How does a small protein cover a patch of leucines and aromatic rings when lysines and acidic side chains lie right beside it? Nonpolar groups tend to favor burial, while charges need water or a partner. That was the problem posed by a mostly helical site on the HTH CENPB-type domain-containing protein from Trichoderma, the target of a 93-residue minibinder. All structures and binding effects described here came from computation, and none was measured.

Target sequence: MPEYTEDNVLSALKDIESGLSQRKASQRWKVPRATLQKRLSGGVTRRQANEHKQRLSKDKEHHLAQWILASDELGFPPSYQEVRDFAAKVVKAGGDDEPLGKAWLENFIRRNTQLKNVKWPHLKGAEGAS

Starting binder: MIELSEERKKRFIKRMKAFLADALFAAGGLPEVLEDAKKEFRKLFGLAKGLPKEGERMVKVADLLYKRYGKKAADMTLDEVEKLVEEAFKEVQ

This is the structural model for those sequences.
């Protein structure tokens, strides 16, 4: 896969706005033309969602949260570790092999505020022990 | 067994369908995710009165869609996968 950063994408888009062709902007900044076309169209695909700074797209996080909320409603919410393990597999399935840390989980709960009311089994002291 | 109102059962099933869509998306790139999800369906749906039949439907839909699409699910949007889930539920009792 071509290696590029968000800064490269933004620079390419700025050049396009200033009149550079998509092809030349892609070549200059080493950003695939398809990536630039998707950003210009405002459309979101699985690939584009994974390029967001969040490790999982908003939609994927929403769907993952549904499992947690459903489990909590039955009185059996998953542990923090079980959530990290499943999310890591979803991230890995999309091509990202980097692990998910505790900071990701804390931010995930912050981004999905319904999860703050979940009766997490590991909240009281197990958070640091995994 | 846990007893849920009809409203809560509908909400639970709706949430688990959304989870199935995530699992199918992931299974296209990492098949073990679907097996994990199927175990979770059996576990959770088995906890509440009136849900085990719907749990079996969830597993059947998971297997059906994985057989049909496999790795192709990884190239779809989540909305597209959700539509496939709803369509498959029309086919499975």
């Amino acid at each position: 896969m071509p290696e590029y950063t968000e800064d490269n994408v933004l620079s390419a888009l700025k050049d396009i706005e200033s009149g550079l062709s998509q092809r030349k902007a892609s070549q200059r900044w080493k950003v695939p033309r398809a990536t630039l076309q998707k950003r210009l169209s405002g459309g979101v695909t699985r690939r584009q969602a994974n390029e967001h700074k969040q490790r999982l797209s908003k939609d994927k996080e929403h769907h993952l949260a549904q499992w947690i909320l459903a489990s909590d409603e039955l009185g059996f919410p998953p542990s923090y570790q079980e959530v990290r393990d499943f999310a890591a597999k979803v991230v890995k399935a999309g091509g990202d092999d980097e692990p998910l840390g505790k900071a990701w989980l804390e931010n995930f709960i912050r981004r999905n505020t319904q999860l703050k009311n979940v009766k997490w089994p590991h909240l009281k002291g197990a958070e640091g022990a995994s | 067994m846990i007893e849920l109102s009809e409203e809560r059962k509908k909400r639970f099933i709706k949430r688990m369908k959304a989870f199935l869509a995530d699992a199918l998306f992931a299974a296209g790139g990492l098949p073990e995710v679907l097996e994990d999800a199927k175990k979770e369906f059996r576990k959770l749906f088995g906890l509440a009165k009136g849900l085990p039949k719907e749990g079996e439907r969830m597993v059947k839909v998971a297997d059906l869609l994985y057989k049909r699409y496999g790795k192709k699910a990884a190239d779809m949007t989540l909305d597209e996968v959700e539509k496939l889930v709803e369509e498959a539920f029309k086919e499975v009792q």

The first trial changed binder glutamate 82 to aspartate, which was computed to be favorable. Both side chains, on helix 5, lay against the target's His63 and hydrogen-bonded to it. Aspartate is one methylene shorter and may have held that bond with less flexibility to give up, though the contacts alone did not explain the gain. Asp82 was carried forward.

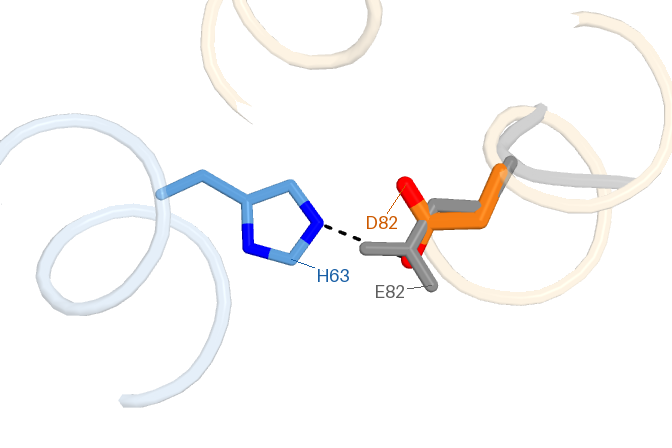
Glutamate 82 to aspartate beside target His63, with the old side chain in gray, the new one in orange and the target's residues in blue. Throughout, dashed lines are the polar contacts of just the one model drawn; a bond that most other predictions lack is treated as absent in the text.

Changing alanine 74 to serine made no appreciable difference to predicted binding. Neither residue at this helix 4 position had a steady contact with the target, so the added hydroxyl had little to offer the interface. Alanine stayed.

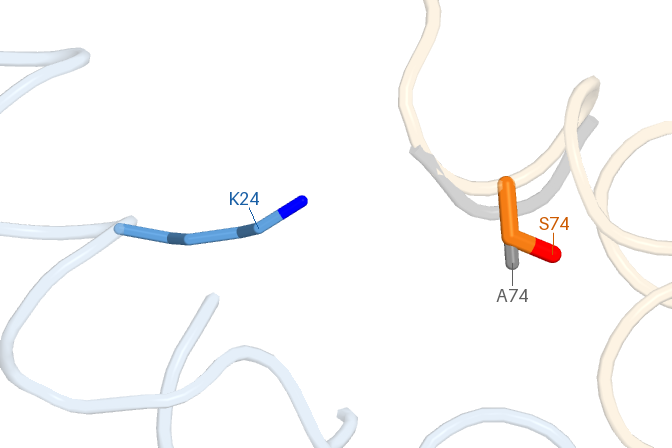
Alanine 74 to serine, shown with target Lys24.

Next came phenylalanine 25 to glutamine, on helix 1, and a predicted gain. The ring had rested against the target's Lys60, whereas the amide hydrogen-bonded to it. Nearby, binder Asp22 formed a salt bridge with Lys60, giving up its packing on that lysine and its hydrogen bond to the backbone of target Leu64. A more polar setting probably suited the lysine's charged tip. Gln25 joined Asp82 in the best design so far.

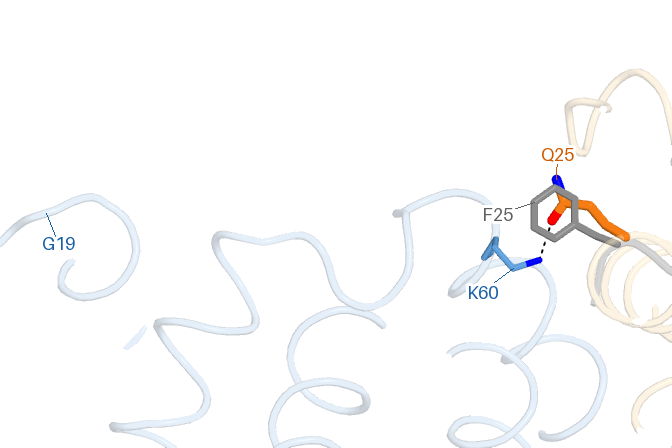
Phenylalanine 25 to glutamine, with target Gly19 and Lys60.

On helix 2, valine 33 to isoleucine was computed to be neutral. The larger side chain kept valine's contacts with target Phe86 and Lys89 and also reached Val90, but binder Asp36 lost its contact with Phe86. These changes may have offset each other, and valine was retained.

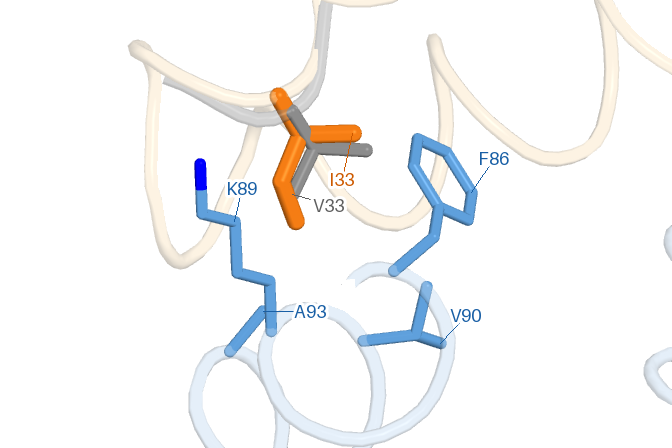
Valine 33 to isoleucine among target Phe86, Lys89, Val90 and Ala93.

The substitution of arginine 11 to tyrosine left the prediction about where it was. On helix 1, the arginine had formed a salt bridge with target Glu73, while tyrosine found no lasting partner. Binder Arg15 also lost its bridge to Glu73, and Arg8 its hydrogen bond to that residue's backbone. Such polar links may be worth little where water competes for them. Tyrosine was not adopted.

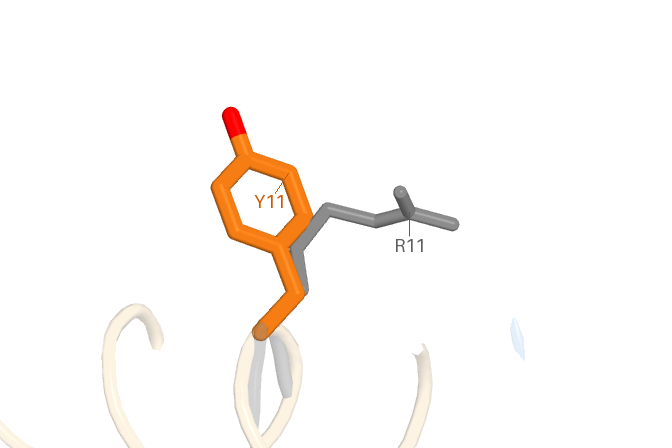
Arginine 11 to tyrosine, with no target residue near enough to be drawn.

One turn along the helix, arginine 15 to alanine brought a predicted loss. Arginine had stretched across the target's Gln66, Leu69 and Ala70, hydrogen-bonding to Gln66 and pairing with Glu73. Alanine touched only Gln66, and several other contacts rearranged. Removing both the long chain and its charge was the likely cost, so Arg15 remained.

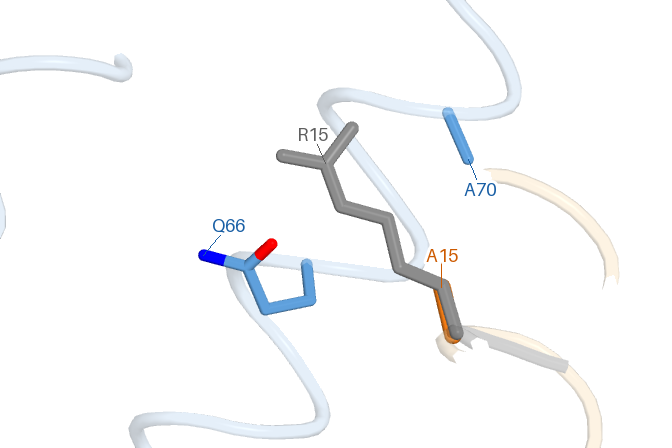
Arginine 15 to alanine, facing target Gln66 and Ala70.

Predicted binding held steady when the next trial took glutamate 32 to tyrosine. From helix 2, the ring still leaned on target Lys89 but could not replace the salt bridge. That bridge may have been dispensable because binder Asp36 also paired with this lysine. The design kept its glutamate.

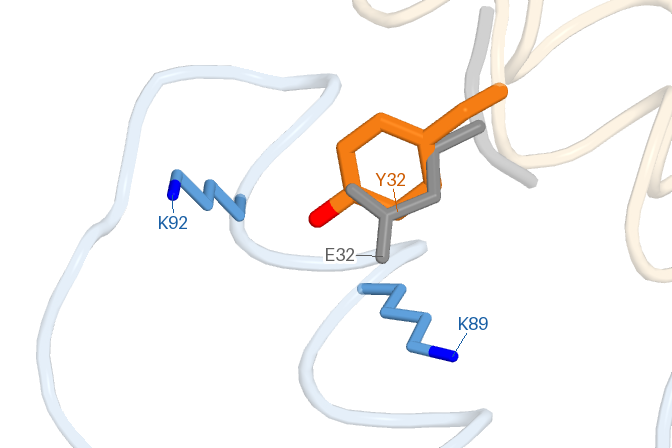
Glutamate 32 to tyrosine, near target Lys89 and Lys92.

Arginine 15 to phenylalanine was computed to be unfavorable. The ring preserved the packing against target Gln66, Leu69 and Ala70, but offered neither a hydrogen bond to Gln66 nor a charge for Glu73. Together with the alanine result, this suggested that covering the surface was not enough, and that a flexible, positively charged side chain fitted better. Arginine again stayed.

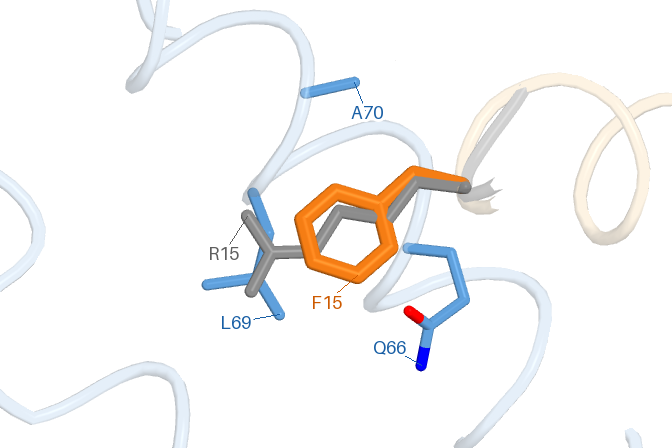
Arginine 15 to phenylalanine, with target Gln66, Leu69 and Ala70.

With phenylalanine 12 to isoleucine, there was neither a predicted gain nor a loss. This helix 1 residue kept its contact with target Leu74 and exchanged Ala70 for Glu73. Binder Leu4 and Leu47 lost touch with Leu74, while Met16 reached target Trp67. This part of the interface seemed to accept either hydrophobic shape, and the substitution was set aside.

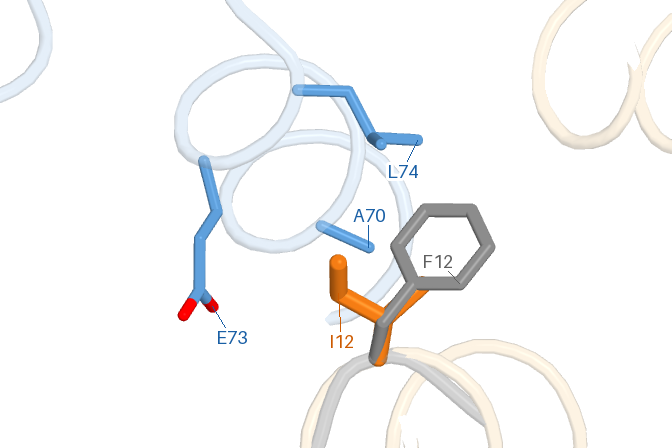
Phenylalanine 12 to isoleucine, beside target Ala70, Glu73 and Leu74.

The same exchange farther along helix 1, phenylalanine 19 to isoleucine, produced a large predicted loss. Both residues contacted the target's Trp67 and Phe86, but a smaller, branched side chain probably could not fit against those rings as closely as a flat aromatic one. The effects also spread: binder Ala26 lost contact with target Val90, Asp22 lost its bridge to Lys60, and Arg8 its bond to the Glu73 backbone. Phe19 was kept.

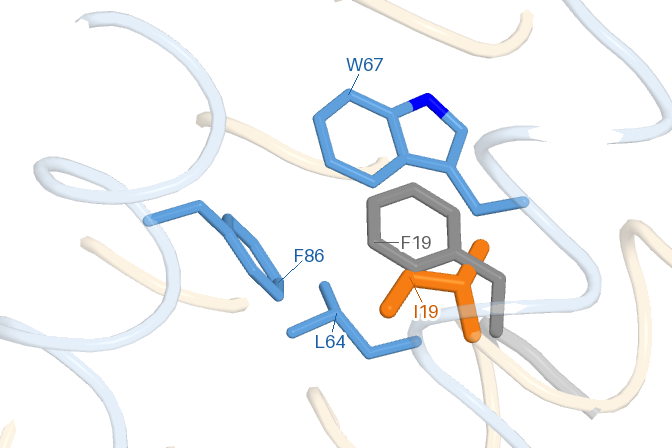
Phenylalanine 19 to isoleucine, with target Leu64, Trp67 and Phe86.

Glycine 29 to glutamate came out level with the best design so far. At the end of helix 1, glycine had only grazed target Ala93, and glutamate settled against it. An alanine methyl offers a carboxylate no partner, which may be why the fuller contact brought no computed benefit. Glycine remained.

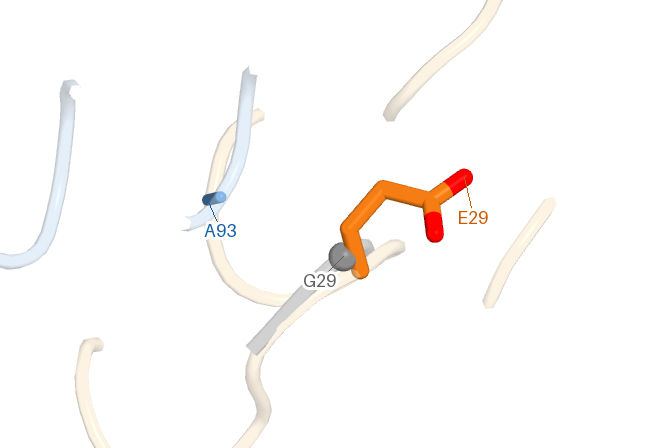
Glycine 29 to glutamate, next to target Ala93.

Taking arginine 11 to lysine had essentially no computed effect. Although still positive, lysine made no steady contact with target Glu73, and the same links from binder Arg8 and Arg15 disappeared as with tyrosine. Both variants implied that the salt bridge from position 11 was optional. Arginine was left in place.

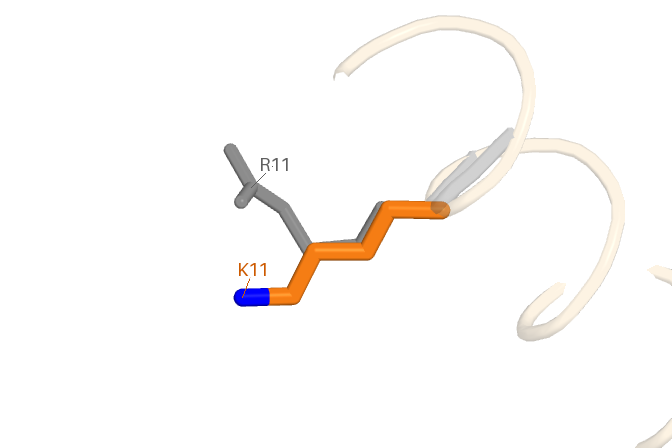
Arginine 11 to lysine, with no target residue close enough to appear.

Aspartate 22 to leucine, on helix 1, was computed to be favorable. Aspartate had paired with target Lys60 and touched His63, whereas leucine nestled among Lys60, His63, Leu64 and Val90. Binder Met16 also gained contact with target Trp67. The salt bridge was gone, as were the hydrogen bonds from binder Gln25 to Lys60 and from Arg15 to Gln66. Filling a largely nonpolar hollow, with no carboxylate to strip of water, apparently outweighed those losses. Leu22 was carried forward with Gln25 and Asp82.

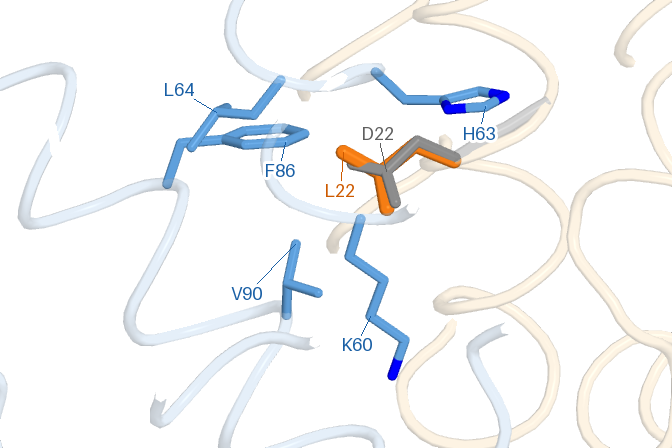
Aspartate 22 to leucine among target Lys60, His63, Leu64, Phe86 and Val90.

Back on helix 4, aspartate 75 to glutamate left predicted binding much the same. Neither acid engaged the target consistently, so the extra reach presumably went unused. Aspartate was retained.

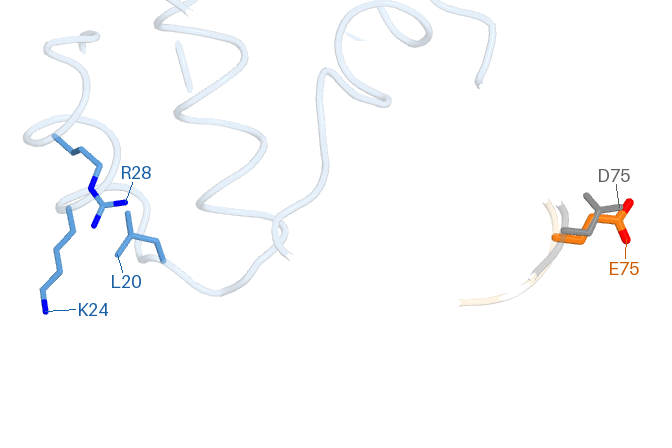
Aspartate 75 to glutamate, shown with target Leu20, Lys24 and Arg28.

A trial of arginine 15 to lysine was neutral in the prediction. Lysine lay across target Gln66, Leu69 and Ala70 and kept the salt bridge to Glu73, although binder Arg11 lost its own. Unlike alanine or phenylalanine, it supplied both length and positive charge, which supported the idea that this position needed the combination. With no advantage to lysine, arginine stayed.

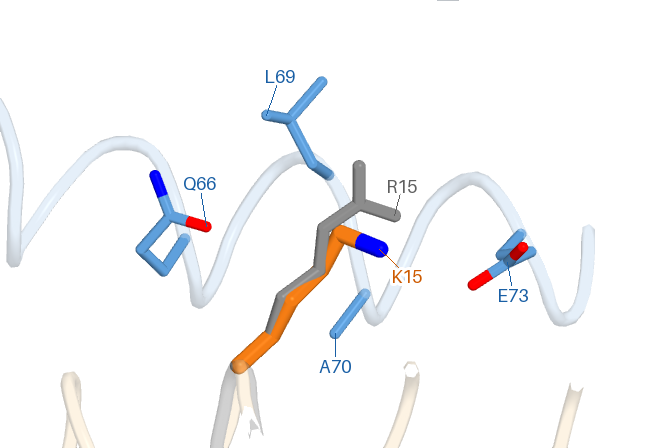
Arginine 15 to lysine, with target Gln66, Leu69, Ala70 and Glu73.

No clear predicted change followed from alanine 18 to serine. Both small residues sat on helix 1 against target His63 and Gln66, and the hydroxyl added no hydrogen bond to the target. Serine was not taken up.

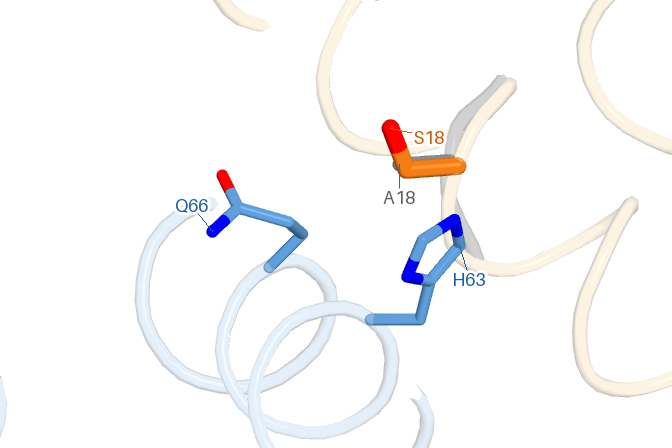
Alanine 18 to serine, beside target His63 and Gln66.

The best design overall combined glutamate 82 to aspartate, phenylalanine 25 to glutamine and aspartate 22 to leucine. Together they gave a large predicted gain over the start, with a confidently modelled interface.

Final binder: MIELSEERKKRFIKRMKAFLALALQAAGGLPEVLEDAKKEFRKLFGLAKGLPKEGERMVKVADLLYKRYGKKAADMTLDEVDKLVEEAFKEVQ

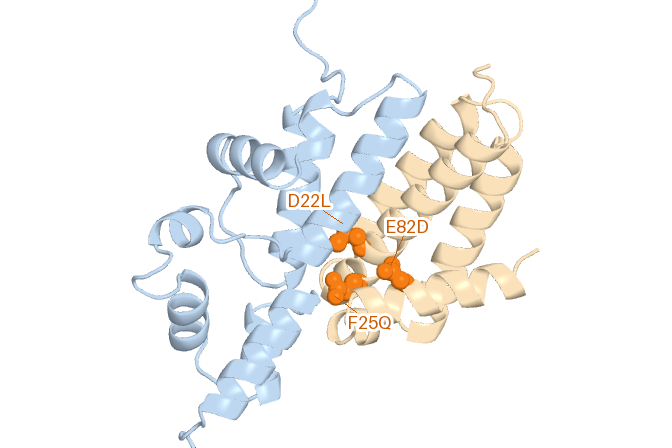
The whole final complex, with the target in pale blue, the binder in pale orange and the side chains that differ from the start as orange spheres.

Against this target, the predictions favored a hydrophobic center on binder helix 1: an aromatic ring at position 19 for target Trp67 and Phe86, and leucine at 22 for Leu64 and Val90. Around it, they favored a long, positive side chain at 15 to reach target Glu73, and the shorter acid at 82 for His63. Glutamine was preferred to phenylalanine at 25, although its hydrogen bond did not persist in the final model. Helix 2 supplied further packing and acidic partners for target Lys89, while binder positions 12 and 33 each accepted another hydrophobic residue, and the salt bridges from 11 and 32 were individually dispensable.

The choices to avoid, by these predictions, were trading the ring at 19 for isoleucine, removing the positive charge at 15, and placing an acid at 22 where a nonpolar side chain could fill the space.